Client: The target is the peptidase C39 domain-containing protein from Vibrio, possibly just one domain of it: MVRIGAQGMNLKQVMELASRIRLIARAVQCEIEELDQLTLPCIIHWDLNHFVVLTKVCNGKVDINDPAQGKRQLSTIEFARCFTGIALELPPQ

The starting binder is a nanobody, numbered sequentially along its chain: EVQLVESGGGLVQPGGSLRLSCTTSTSSFLTVRTGWYRQAPGKQRELVASIAGSGRTDYADSMKGRFTISRDNARNTVFLEMNNLTTEDTAVYYCNALLLGRDLGTYDYWGQGTQVTVSS

Structure prediction before any mutation:
């Protein structure tokens, strides 16, 4: 299905995406206890050098879409190991 | 544009307590992690405790049970509560902040350090 290039982004693609997110997204600092207050879907800062999409927060479980690994469901404890506390909320469409 | 202001150091007797404060001011950055490090004379700088933007805390093994890190988001201030101090806790304590910029890059900032001296 996906080439390594399609799952990973080169440096130019990363810089262009960051520029677009900076223009349109609202960056917020979010504690684990505040996840249910985020406007979803949103982009979250992950493991210091990566970004994933947070799609659902419910009953102590968190659904993410990781461009490298696909869709995953995590417990809040597993999520907390990687989530840095920064979320990028996108404007409604 | 980033300022870290440390306070709360000083001289205390063994068995005493101190509370260190680190206030971060910035208009352009978000906080990924704030931590306290210490450096005693003749030793390497070592992590004491850190608190992430998410609220997760981490402690060096030797500090567990005596030191507590916490955060006051309204004042952009991180605290280190140090209890039951011994002479081995004598060191310069440094605040470190890891910040996320608008370019989505991360940047480290360090305070100037505050002296903690435990002596009878």

Where does it sit?

Consultant: In the model, its CDR2 runs alongside target F83 and T84, CDR1 lies against target H45 and I86, and CDR3 reaches target F51 and L88. Every structure here is computed, and every verdict on binding is a prediction from a modelled interface rather than a measurement.

Client: How does the first mutation, A52L in CDR2, affect recognition of the target?

Consultant: Predicted recognition improves. Alanine only grazes target T84, while leucine also brushes L48 and F83, perhaps filling spare room beside these nonpolar groups. Binder L104 also picks up target R22. This design becomes the incumbent.

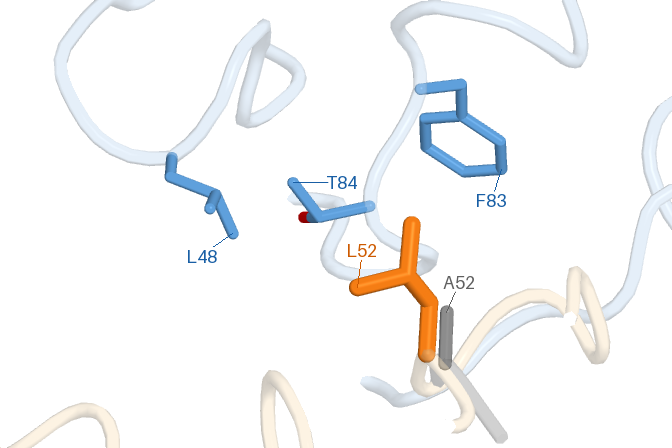
A52L beside target L48, F83 and T84, with the old side chain gray, the new one orange and target residues blue. Only one of the repeated predictions is pictured each time, with dashes for its possible hydrogen bonds; only those that persist from model to model count as bonds in the text.

Client: Does L104F in CDR3 hurt binding?

Consultant: No, predicted binding is essentially unchanged. Phenylalanine keeps leucine's contacts with target R22 and L88 and adds F51, so either hydrophobic side chain seems to serve. The incumbent stays.

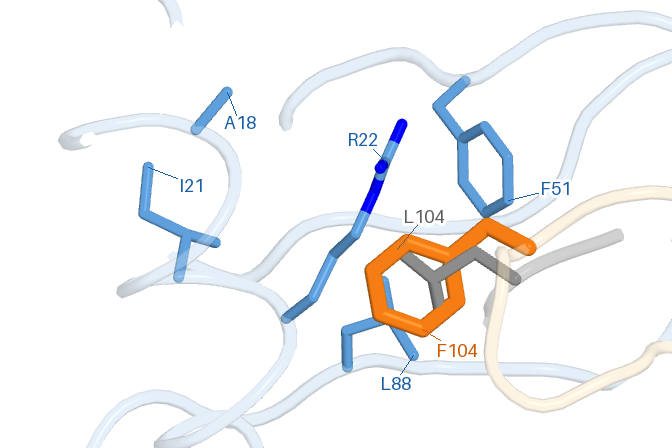
L104F among target R22, F51 and L88.

Client: What would you expect from V32T in CDR1?

Consultant: Expect weaker binding. Valine rests against target H45 and T84, whereas threonine keeps only H45. The shapes are similar, so a hydroxyl probably suits this spot less than a methyl. Binder R56 also ends up near target R81, a like charge.

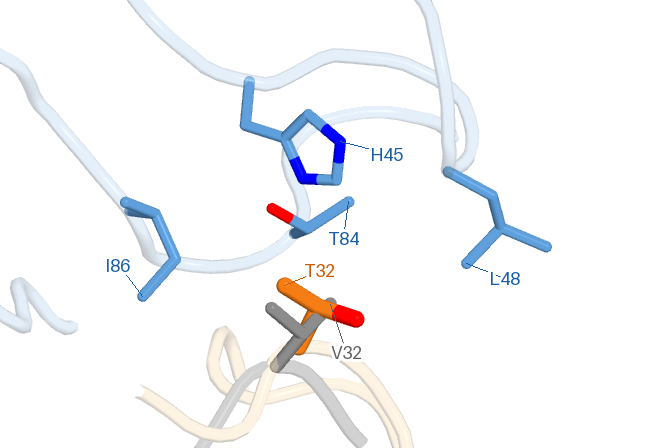
V32T near target H45 and T84.

Client: What does R102E in CDR3 do to recognition?

Consultant: It looks essentially the same in the prediction, so the mutation isn't kept. Both side chains merely skim target R22, probably too loosely for reversing the charge to matter.

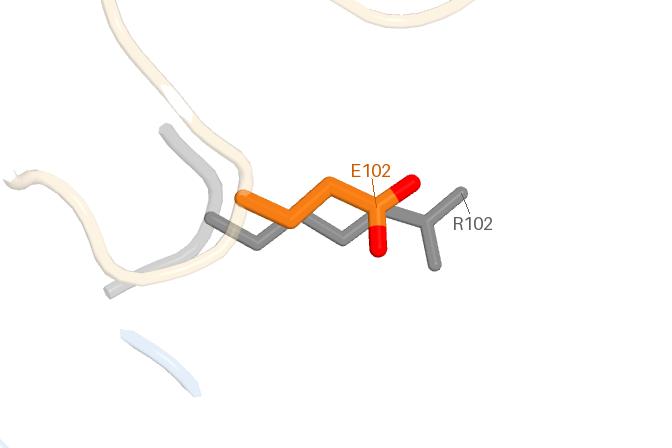
R102E, with no target residue close enough to draw.

Client: Is S54N in CDR2 harmful?

Consultant: Yes, it is predicted to hurt binding. Serine lies against target F83 and hydrogen-bonds to the backbone of F83 and T84. Asparagine keeps all that and adds a bond to the backbone of target A80, so the contacts don't explain the loss.

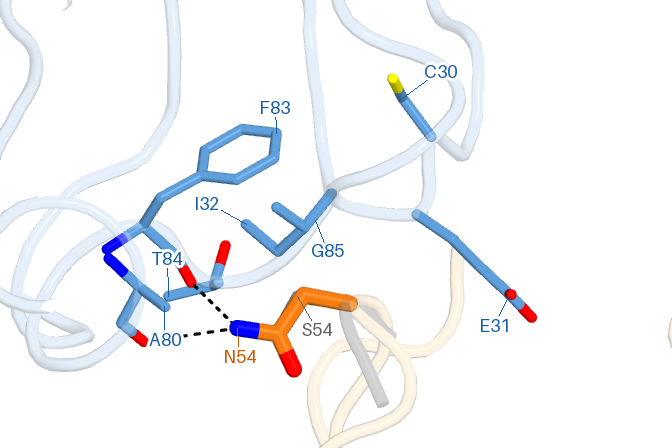
S54N near target A80, F83 and T84.

Client: And if S54T is combined with D103Y in CDR3?

Consultant: Expect weaker binding, likely. Binder S54 has its backbone bonds and D103 lightly touches target R22, but the variant can't be placed reliably, leaving no new contacts to read. Neither mutation can be blamed individually.

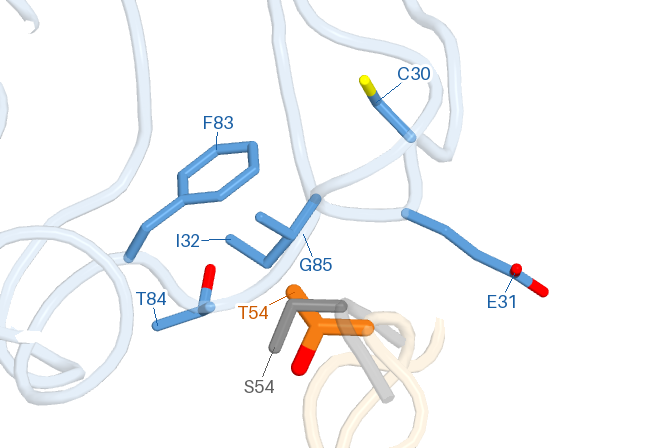
S54T near target I32, F83 and T84.

Client: How is recognition with L52M plus T106V in CDR3?

Consultant: About the same, by the prediction. Methionine settles against target T84 in place of leucine's scattered light contacts. Valine grazes target H45, as threonine does, and also L48. The pair is tolerated but not carried forward.

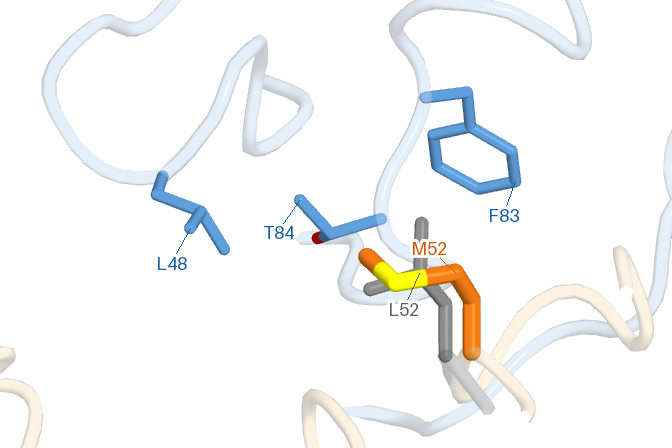
L52M beside target L48, F83 and T84.

Client: Does L104D cost anything?

Consultant: Yes, modelled binding weakens. Leucine's contacts with target R22 and L88 vanish, and aspartate lies against target N10 instead. Since phenylalanine is tolerated here, I infer that this patch prefers a hydrophobic side chain to a short, charged one.

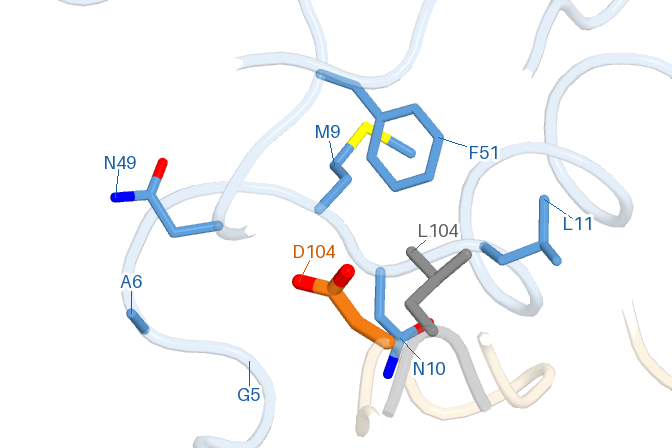
L104D near target N10 and F51, with the old binder laid onto the new pose.

Client: What should I expect from L30P in CDR1 together with S54A?

Consultant: Probably weaker binding, the model suggests. Proline keeps target I86 but trades A27 for Q29. Alanine keeps the backbone pairing with target T84 but, lacking a hydroxyl, loses the hydrogen bond to F83. Either could be responsible.

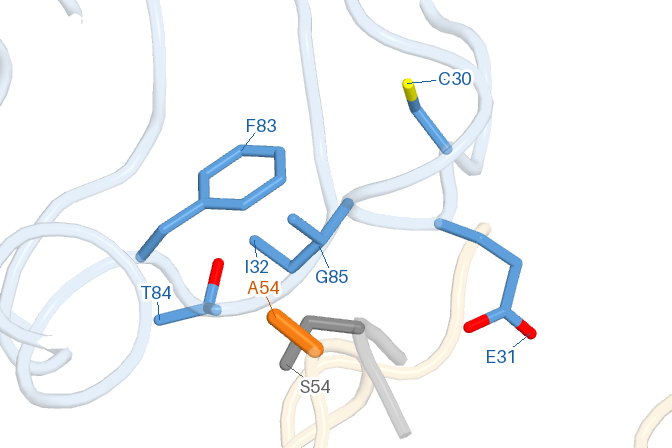
S54A near target F83 and T84.

Client: Can you tell me how L30A with D103I affects recognition?

Consultant: Predicted recognition suffers badly, and no dependable pose emerges. Binder L30 covers target A27 and I86, while D103 only skims R22. Losing leucine's bulk is a plausible cause, but this step can't separate the two.

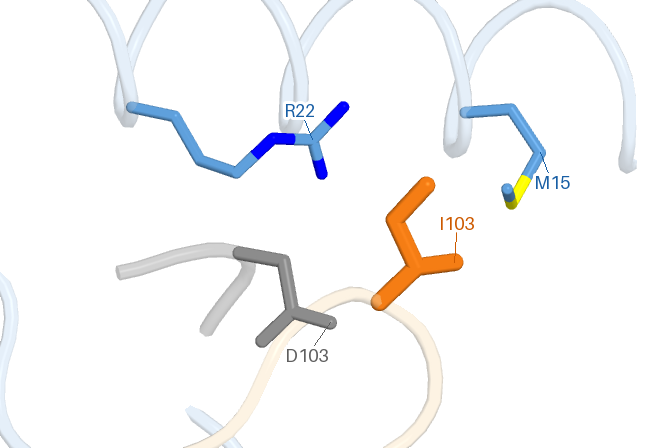
D103I near target M15 and R22, with the variant laid onto the incumbent's pose.

Client: Does G53K in CDR2 hurt?

Consultant: Yes, the predicted loss is large. Glycine pairs its backbone with that of target T84, whereas the lysine variant finds no convincing placement. A long, charged side chain probably can't fit where the chains run so close.

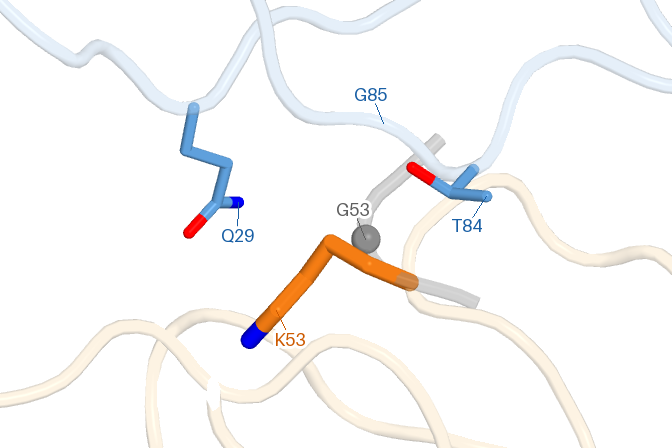
G53K beside target Q29, T84 and G85.

Client: What would R56V in CDR2 bring?

Consultant: Expect stronger binding, probably. Arginine lies against target R81 and hydrogen-bonds to its backbone. Valine gives that up and just brushes target I32 and A80, while binder S54 gains contact with I32. Removing a positive charge beside R81 may outweigh the lost bond. This is the new incumbent.

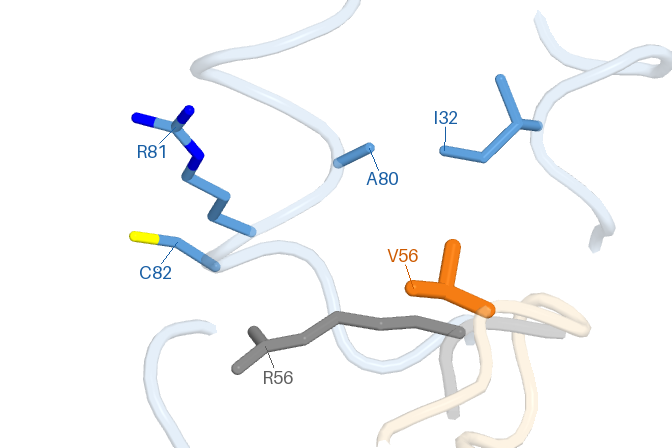
R56V near target I32, A80 and R81.

Client: How about recognition with R102A?

Consultant: It is predicted to stay much the same. Alanine, like arginine, hardly meets target R22, again suggesting that this side chain contributes little. The incumbent keeps its arginine.

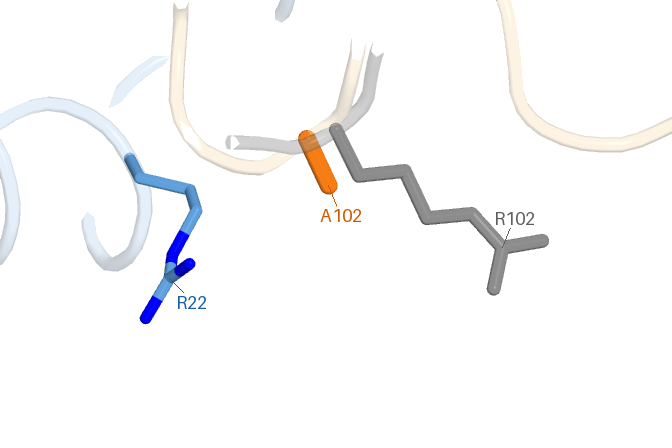
R102A near target R22.

Client: Does pairing G53A with R102A hurt binding?

Consultant: No, it is predicted to help. Binder A53 keeps the backbone pairing with target T84, adds a backbone hydrogen bond to Q29, and nestles against Q29, G85 and I86. Binder A102 only grazes target A18, S19 and R22. Elsewhere, binder L100 gains target F51, while binder L30 and L104 lose target V28 and L88 respectively.

Because R102A alone is neutral, the credit probably goes to G53A, whose methyl seems to fill a small gap. Both mutations enter the incumbent.

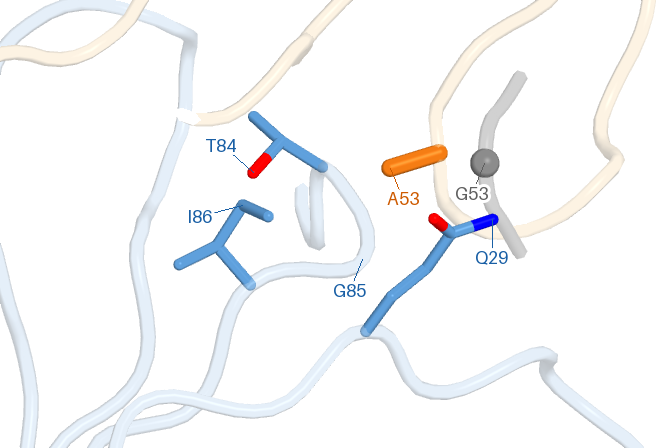
G53A among target Q29, T84, G85 and I86.

Client: What would you expect if R33L were made in CDR1?

Consultant: Expect much weaker binding, with no trustworthy pose. Arginine makes only faint contact with target L48, which doesn't explain so large a loss. It might support the binder's own loops, but that is a guess.

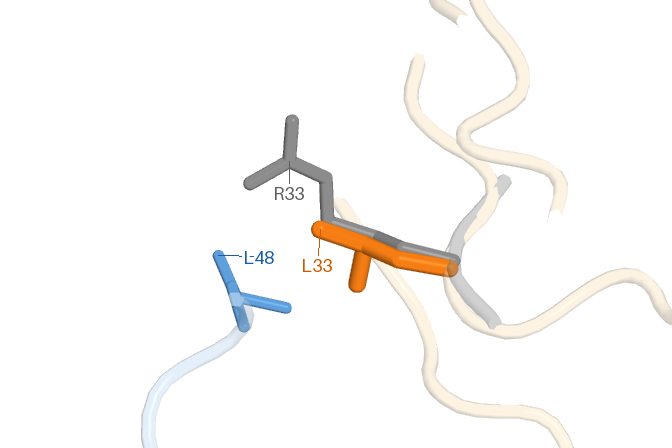
R33L near target L48, with the variant laid onto the incumbent's pose.

Client: And the effect of A53Y on recognition?

Consultant: It falls sharply in the prediction. Tyrosine lies against target Q29 and C30, but alanine's backbone bonds and its contacts with G85 and I86 are gone. Binder L100 also loses target F51. As with lysine, the side chain seems too big for the space.

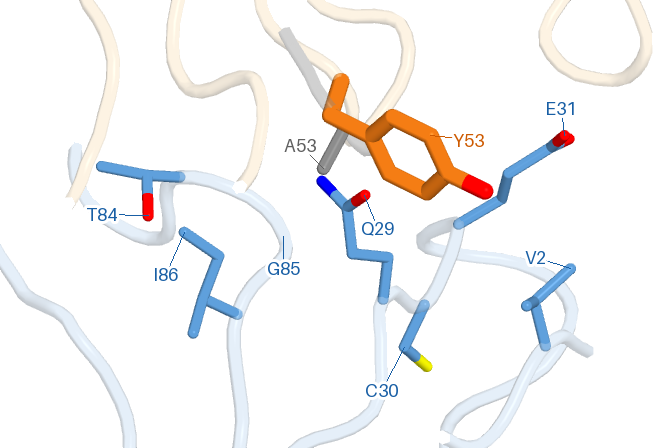
A53Y near target Q29, C30, T84 and I86.

Client: Which design is best overall?

Consultant: The incumbent carrying A52L, G53A, R56V and R102A. It is predicted to bind far better than the start, with moderate confidence in the modelled interface.

Its sequence is: EVQLVESGGGLVQPGGSLRLSCTTSTSSFLTVRTGWYRQAPGKQRELVASILASGVTDYADSMKGRFTISRDNARNTVFLEMNNLTTEDTAVYYCNALLLGADLGTYDYWGQGTQVTVSS

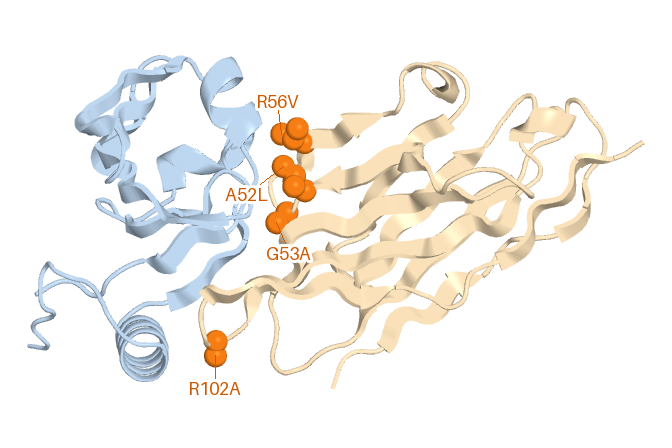
The whole final complex, with the target pale blue, the binder pale orange and side chains that differ from the start as orange spheres.

Client: So what does this target want from a binder?

Consultant: The predictions favor a CDR2 whose backbone pairs closely with target T84. Binder position 53 should be small, with alanine the best tried. Serine is the safest choice at 54, against target I32 and F83. Position 52 suits leucine or possibly methionine, and 56 does better with valine than with arginine beside target R81.

Around that core, they favor hydrophobic side chains on the binder: V32 against target H45 and T84, L100 and leucine or phenylalanine at 104 near target F51, and probably L30 on target I86. Binder L98 on target L48 and the salt bridge from binder R71 to target E31 also appear in the model, though neither is probed by mutation.

Binder position 102 tolerates either charge or none. Avoid bulk at 53, asparagine at 54, threonine at 32 and aspartate at 104, and keep binder R33, however slight its contact looks.